Side-chain replacements in a minibinder against ScpB

The target is the SMC-Scp complex subunit ScpB from Fructilactobacillus.

Target sequence: MSISAQLEALIYAAGASGIEIKQLAQISQLSMAVVRENVVKLVEASSAADYGLVIQQNGDLVTMSTKPEYDQAVRKVLNDDDSLLTPAMLETLTIVAYQQPITRLQVDEVRGVNSSVSLKNLQSLGLIIIAGQADEPGTPNLYRTTDLFLRAFGLTDLQQLPPLPVEQPTSDGAMYPARNDDEGEPE

Starting binder: SAAEREFHRRFLRAYRSVKRGRDPEKAERELEEWQRFGHEKLGWGPQVLRMFWLLYDRELRRR

Modelled complex:
């Protein structure tokens, strides 16, 4: 059994959030030194032009994603008649895109239904990741969109998302922010 | 910006026509005009415009 093949499988299974060297070592029952050596080989092998996926290491975090040069083809898989993005997934993705960083319960409040499956599927596609923990009891995961999301939807940054319209001009076309928080603001 | 204000104006016109449901040909034309404006003037593709529609529709329901 190839050590590199085992680690590649584990990195894939971890999804877009990635996996740390320490976790790879614990799961594979290999030393951290052996894991690091083989991750270097995977990074180098995946960088070749003939591979559509890339493995990257930032510090101890190892991730796998699609290469940017294939964004058009990847976009067709996600956005054509393939049904990989179900209506529930698109609704969930929309809420994360506009309201990130956001917890699952916050997504559920907007949707009115449980979003666990939709979030997991979006993670598997690499469109969202866990980007931290909320400072709340239970330390729930905080979700964000990824660079793949931006590329798949033809955006260069999140500020390109269309802002919601200002409330209707019953008061001279102006709208107050709902309150003193800086989340909503489309004024 | 003026372009964003025009985008919103065209959106609201199309949105109201769709929700009324009285004139499907008018609604379709207004949708196409809104989508074209957003794409050509502001660079938004159809999936981004679909996301915008869904979010606005959800925000309206929450109120």
């Amino acid at each position: 059994m190839s050590i590199s093949a085992q680690l590649e499988a584990l990195i894939y299974a971890a999804g877009a959030s990635g996996i740390e060297i320490k976790q790879l070592a614990q799961i594979s029952q290999l030393s951290m030194a052996v894991v690091r050596e083989n991750v270097v080989k995977l990074v180098e092998a995946s960088s070749a032009a003939d591979y559509g996926l890339v493995i990257q290491q930032n510090g101890d975090l190892v991730t796998m994603s699609t290469k940017p040069e294939y964004d058009q083809a990847v976009r067709k898989v996600l956005n054509d008649d393939d049904s990989l993005l179900t209506p529930a997934m698109l609704e969930t993705l929309t809420i994360v895109a506009y309201q990130q960083p956001i917890t699952r319960l916050q997504v559920d409040e907007v949707r009115g239904v449980n979003s666990s499956v939709s979030l997991k599927n979006l993670q598997s596609l690499g469109l969202i990741i866990i980007a931290g923990q909320a400072d709340e009891p239970g330390t729930p995961n905080l979700y964000r969109t990824t660079d793949l999301f931006l590329r798949a939807f033809g955006l260069t940054d999140l500020q390109q998302l269309p802002p919601l319209p200002v409330e209707q001009p019953t008061s001279d076309g102006a709208m107050y922010p709902a309150r003193n928080d800086d989340e909503g603001e489309p004024e | 910006s003026a372009a964003e204000r025009e985008f919103h104006r065209r959106f609201l016109r199309a949105y109201r026509s769709v929700k009324r449901g009285r004139d499907p040909e008018k609604a379709e034309r207004e949708l196409e005009e809104w989508q074209r404006f957003g794409h050509e003037k502001l660079g938004w593709g159809p999936q981004v415009l679909r996301m915008f529609w869904l979010l606005y529709d959800r925000e309206l329901r929450r109120r």

Every structure here is computed, and every change in binding is a prediction rather than a measurement.

Step 1 makes the replacement His8→Phe in the starting binder, which serves as the reference. His8, in helix 1, lies against target Pro163 and Pro165 and hydrogen-bonds to the Pro163 backbone. Introduced into this binder, phenylalanine is a predicted setback for binding. The variant cannot be placed reliably, but phenylalanine's inability to form that hydrogen bond may explain the loss. His8 stays.

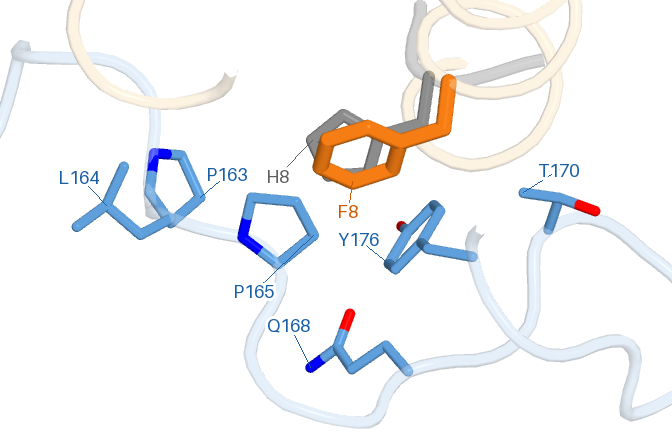
His8→Phe near target Pro163 and Pro165, with the old side chain gray, the new one orange and target residues blue. Only one of the repeated predictions is pictured each time, with dashes for its possible hydrogen bonds; the text goes by what most predictions agree on, which may be fewer bonds.

Step 2 tries Leu12→His/Phe52→Ile. Binder Leu12 only grazes target Pro165, while Phe52, in helix 3, rests on the target's Pro162, Leu164 and Pro165. When the pair is introduced, the modelled complex is weaker, and both are dropped. No dependable structure emerges. Aromatic rings stack well on prolines, so losing this ring is a plausible cost, though either replacement could be responsible.

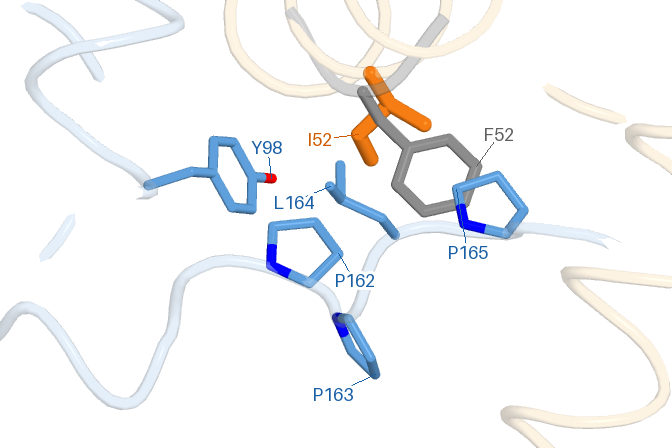
Phe52→Ile beside target Pro162, Leu164 and Pro165.

Step 3 is Arg62→Gln, near the end of helix 3, where the arginine touches target Val110. The predicted outcome for engagement of the target is essentially no change, and the reference stands. The glutamine's placement is uncertain, but a positive charge seems unnecessary here.

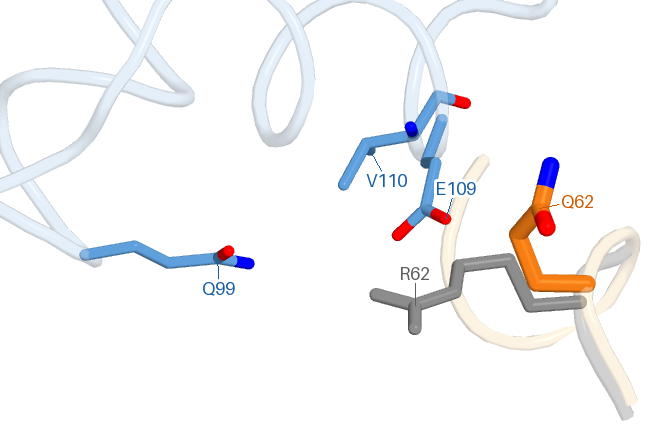
Arg62→Gln, laid onto the earlier design's pose, near target Glu109 and Val110.

Step 4 combines Phe7→Trp/Phe52→Asp. Both binder rings contact target Pro162, and Phe52 also meets target Leu164 and Pro165. Predicted affinity goes down, so both phenylalanines stay. There is no trustworthy pose to inspect. Burying aspartate's charge against a nonpolar loop is probably costly, but the larger tryptophan could contribute too.

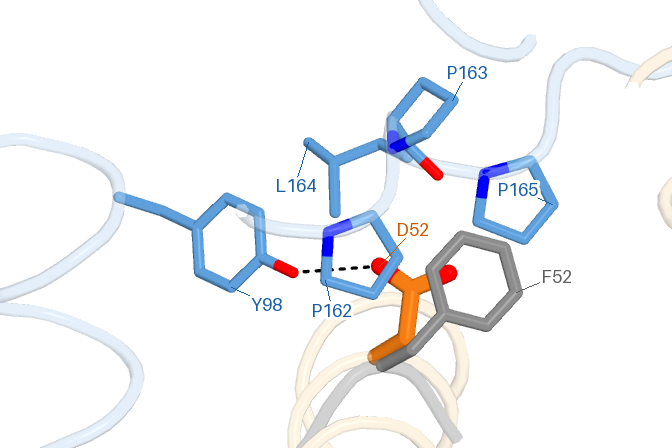
Phe52→Asp with target Pro162, Leu164 and Pro165.

Step 5 makes Val48→Phe/Met51→Phe in helix 3. Val48 sits against target Phe153, Leu155 and Pro162, and Met51 against target Thr94, Phe149 and Phe153. Here is what the pair does to this binder: it lowers predicted affinity, and it is set aside. The new arrangement is unresolved, though two rigid rings may be too bulky around target Phe153.

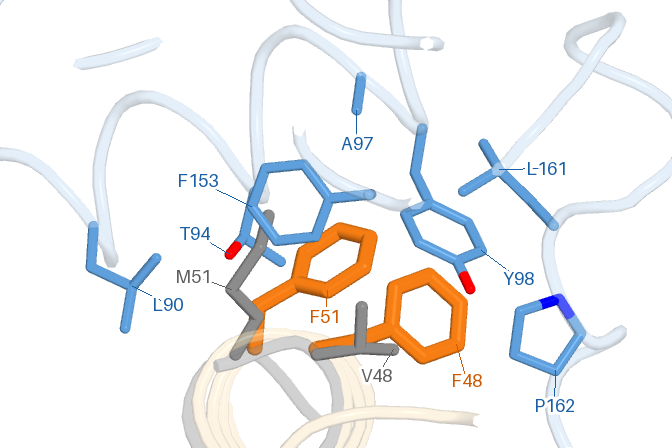
Val48→Phe/Met51→Phe around target Thr94, Phe153 and Pro162.

Step 6 is Leu55→Met, at a helix 3 position that touches target Tyr98 and Leu164. Introduced into this binder, it is a large predicted improvement for binding, and the variant becomes the reference. Methionine keeps both partners and adds target Thr94 and Ile95. Its longer, unbranched chain probably reaches a part of the target helix that leucine cannot.

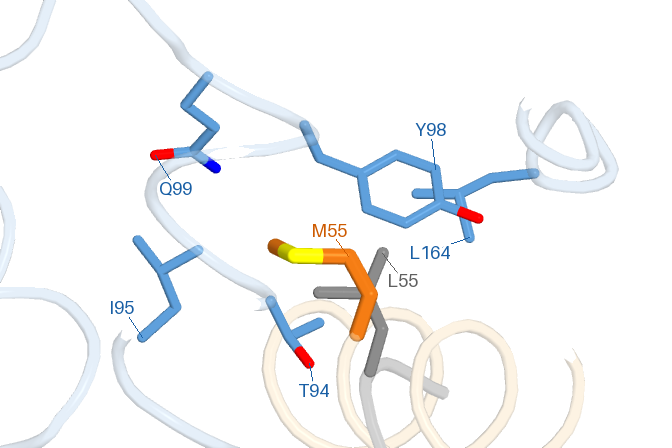
Leu55→Met among target Thr94, Ile95, Tyr98 and Leu164.

Step 7 tries Met55→Tyr, exchanging the side chain that spans target Thr94, Ile95, Tyr98 and Leu164. When tyrosine is introduced, the complex is predicted to be about as tight, so Met55 stays. Tyrosine gives up target Ile95, keeps the others and hydrogen-bonds to target Gln99. The binder shifts, bringing its Leu12 onto target Pro165 and its Tyr56 onto target Leu164. These gains and losses may roughly cancel.

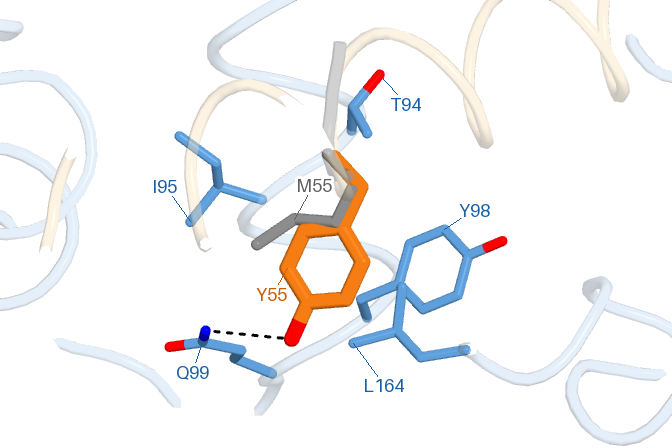
Met55→Tyr near target Thr94, Tyr98 and Gln99.

Step 8 is Arg58→Phe. This helix 3 arginine touches target Val110 and forms a salt bridge with target Glu91. The computed outcome for engagement of the target is an improvement, and Phe58 joins Met55 in the reference. The ring retains both neighbors and adds target Ile95 and Arg111, although binder His8 loses its packing against target Pro163. Covering these side chains' nonpolar portions appears to be worth more than the salt bridge, which must compete with water.

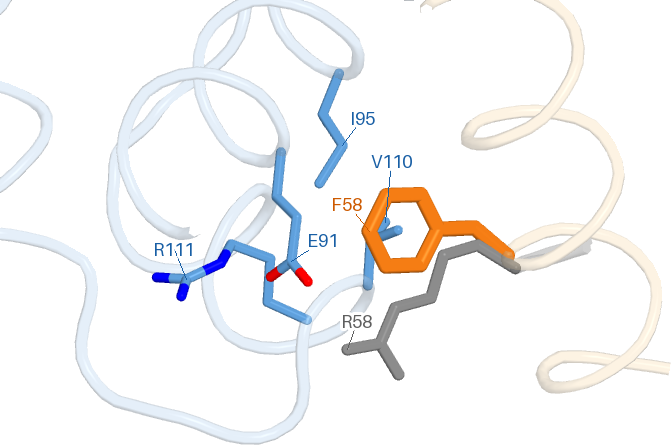
Arg58→Phe among target Glu91, Ile95, Val110 and Arg111.

Step 9 pairs Arg16→Ala/Leu54→Glu. Arg16, in helix 1, contacts target Pro169, and Leu54, in helix 3, leans on target Leu90. Expected affinity falls, and neither is kept. Ala16 meets target Gly173, while Glu54 only brushes target Leu90, Glu91 and Thr94. Helix 1 picks up contacts, but binder Trp44 and Phe58 lose target Pro163 and Arg111, respectively. Trading leucine packing for a carboxylate near target Glu91 is a plausible cause, though it is not tested alone.

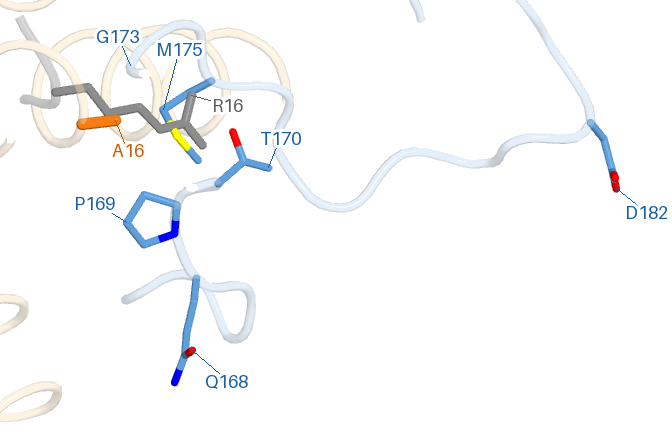
Arg16→Ala near target Pro169 and Gly173.

Step 10 makes Phe11→Arg/Val48→Ile. Phe11, in helix 1, lies on target Pro165, and Val48 on target Phe153, Leu155 and Pro162. What this does to the binder is lower its predicted affinity sharply, so the reference holds. Ile48 keeps valine's partners, and Arg11 touches target Pro165 and Pro177, but binder His8 loses its hydrogen bond to the target backbone. Arginine may unsettle the proline-rich loop, or isoleucine may crowd its site; the pair cannot separate these possibilities.

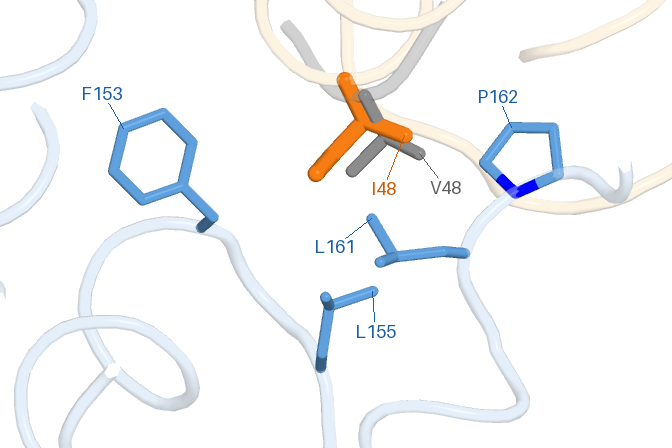
Val48→Ile beside target Phe153, Leu155 and Pro162.

Step 11 tries Met55→Leu with Phe58 now present. In this reference, Met55 touches target Thr94, Tyr98, Gln99 and Leu164. Introduced here, leucine is a large predicted setback for binding, and methionine stays. Leucine reaches only target Tyr98 and Leu164, the binder shifts, and its Val48 leaves target Leu155. This agrees with step 6 and suggests that reach toward target Thr94, which methionine and tyrosine share, matters.

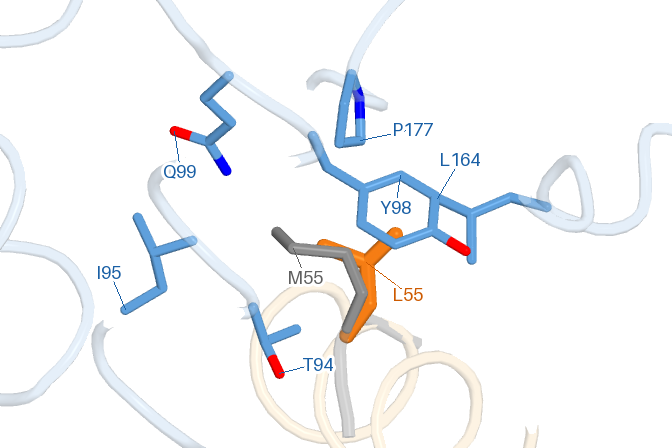
Met55→Leu with target Thr94, Tyr98, Gln99 and Leu164.

Step 12 combines Met51→Leu/Met55→His. Met51 contacts target Thr94, Phe149 and Phe153, and Met55 contacts target Thr94, Tyr98, Gln99 and Leu164. When both replacements are introduced, the modelled complex is far weaker, and they are discarded. Leu51 keeps the same partners, but His55 holds only target Tyr98 and Leu164. Binder Glu59 also loses a hydrogen bond to target Gln99, and Phe58 parts from target Arg111. Histidine's contacts resemble leucine's at position 55, which may explain the result, although Leu51 could share the blame.

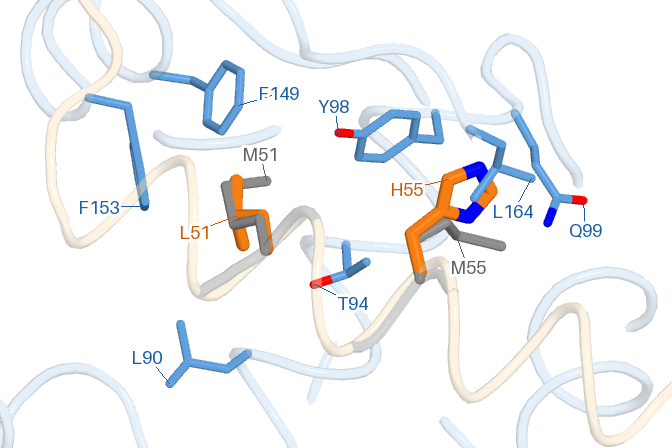
Met51→Leu/Met55→His near target Thr94, Tyr98, Phe149 and Phe153.

Step 13 is Glu4→Met/Leu60→Gln. Glu4, early in helix 1, touches target Pro163, while Leu60, in helix 3, has no lasting contact with the target. The predicted outcome for engagement is an improvement, and both enter the reference. Met4 still meets target Pro163, Gln60 finds no stable partner, and binder Trp44 loses its contact with that proline. The contacts do not explain the gain. A nonpolar side chain may suit proline better, but neither replacement can be credited alone.

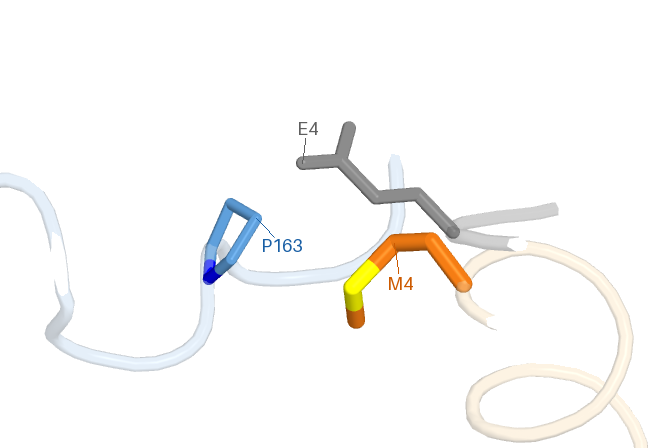
Glu4→Met beside target Pro163.

Step 14 tries Trp44→Leu/Gln47→Glu. Trp44, in a binder loop, rests on target Pro162 and hydrogen-bonds to the backbone of target Gln160. Gln47, in helix 3, touches target Asn79 and Phe153. Predicted affinity is about level, and the reference is unchanged. Both new residues keep the packing partners, but the hydrogen bond disappears. The binder shifts and its Met4 gains target Pro162, perhaps compensating.

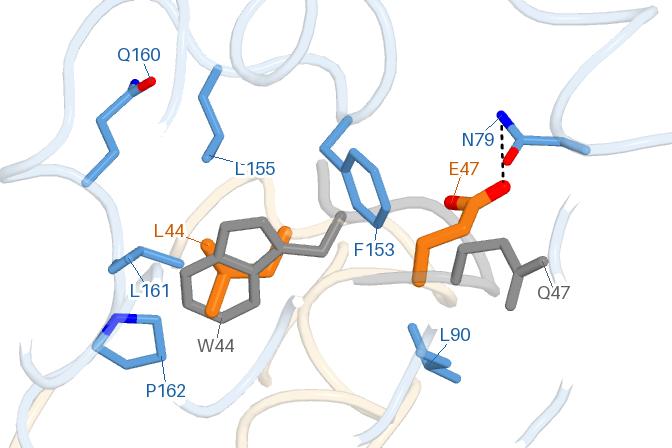
Trp44→Leu/Gln47→Glu near target Asn79, Phe153, Gln160 and Pro162.

Step 15 is Met51→Tyr, where the methionine now nestles among target Leu93, Thr94, Phe149 and Phe153. Here is what tyrosine does: it greatly lowers predicted affinity, so Met51 stays. The ring exchanges target Leu93 for Leu90, and binder Val48 loses target Phe153. A rigid ring with a polar hydroxyl probably fits this largely nonpolar site poorly and disturbs the neighboring packing.

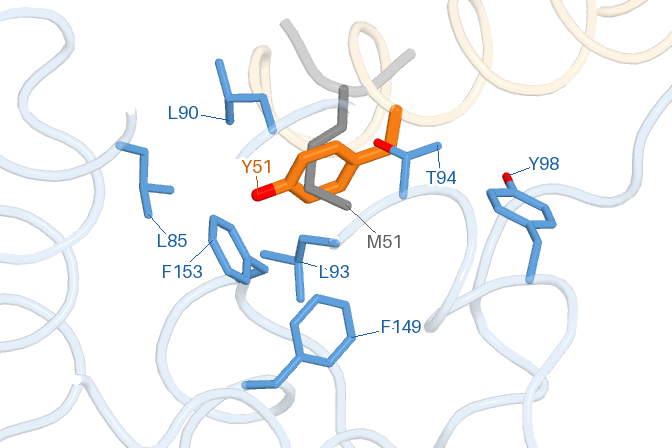
Met51→Tyr among target Leu90, Leu93, Thr94, Phe149 and Phe153.

The best design overall is the reference from step 13. It carries Glu4→Met/Leu55→Met/Arg58→Phe/Leu60→Gln and is predicted to bind far better than the start, with a confidently modelled interface.

Final binder: SAAMREFHRRFLRAYRSVKRGRDPEKAERELEEWQRFGHEKLGWGPQVLRMFWLMYDFEQRRR

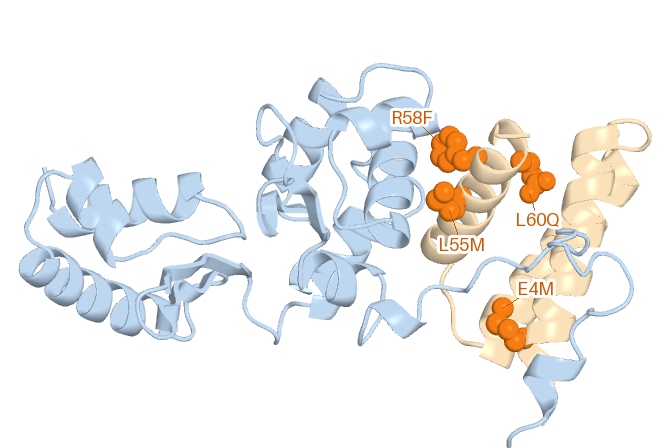
The whole final complex, with the target pale blue, the binder pale orange and side chains that differ from the start as orange spheres.

Against this target, the predictions favor a largely nonpolar face on binder helix 3. Position 55 does best with a side chain that spans target Thr94, Tyr98 and Leu164: methionine serves, tyrosine does about as well, and leucine falls far short. Phenylalanine at 58, against target Ile95 and Val110, is preferred to a salt-bridging arginine. Flexible methionine at 51 suits the site by target Phe149 and Phe153, where tyrosine is strongly disfavored.

Along the target loop from Pro162 to Pro165, the predictions favor keeping binder His8 with its hydrogen bond to the backbone. Paired replacements give less direct support for keeping binder Phe7, Phe11, Val48, Phe52 and Leu54, and for adopting Met4 together with Gln60. Binder positions 44, 47 and 62 tolerate the replacements tried. The predictions argue against charges at 11, 52 and 54 and extra bulk at 48, although each of those comes with a second replacement that may share the cost.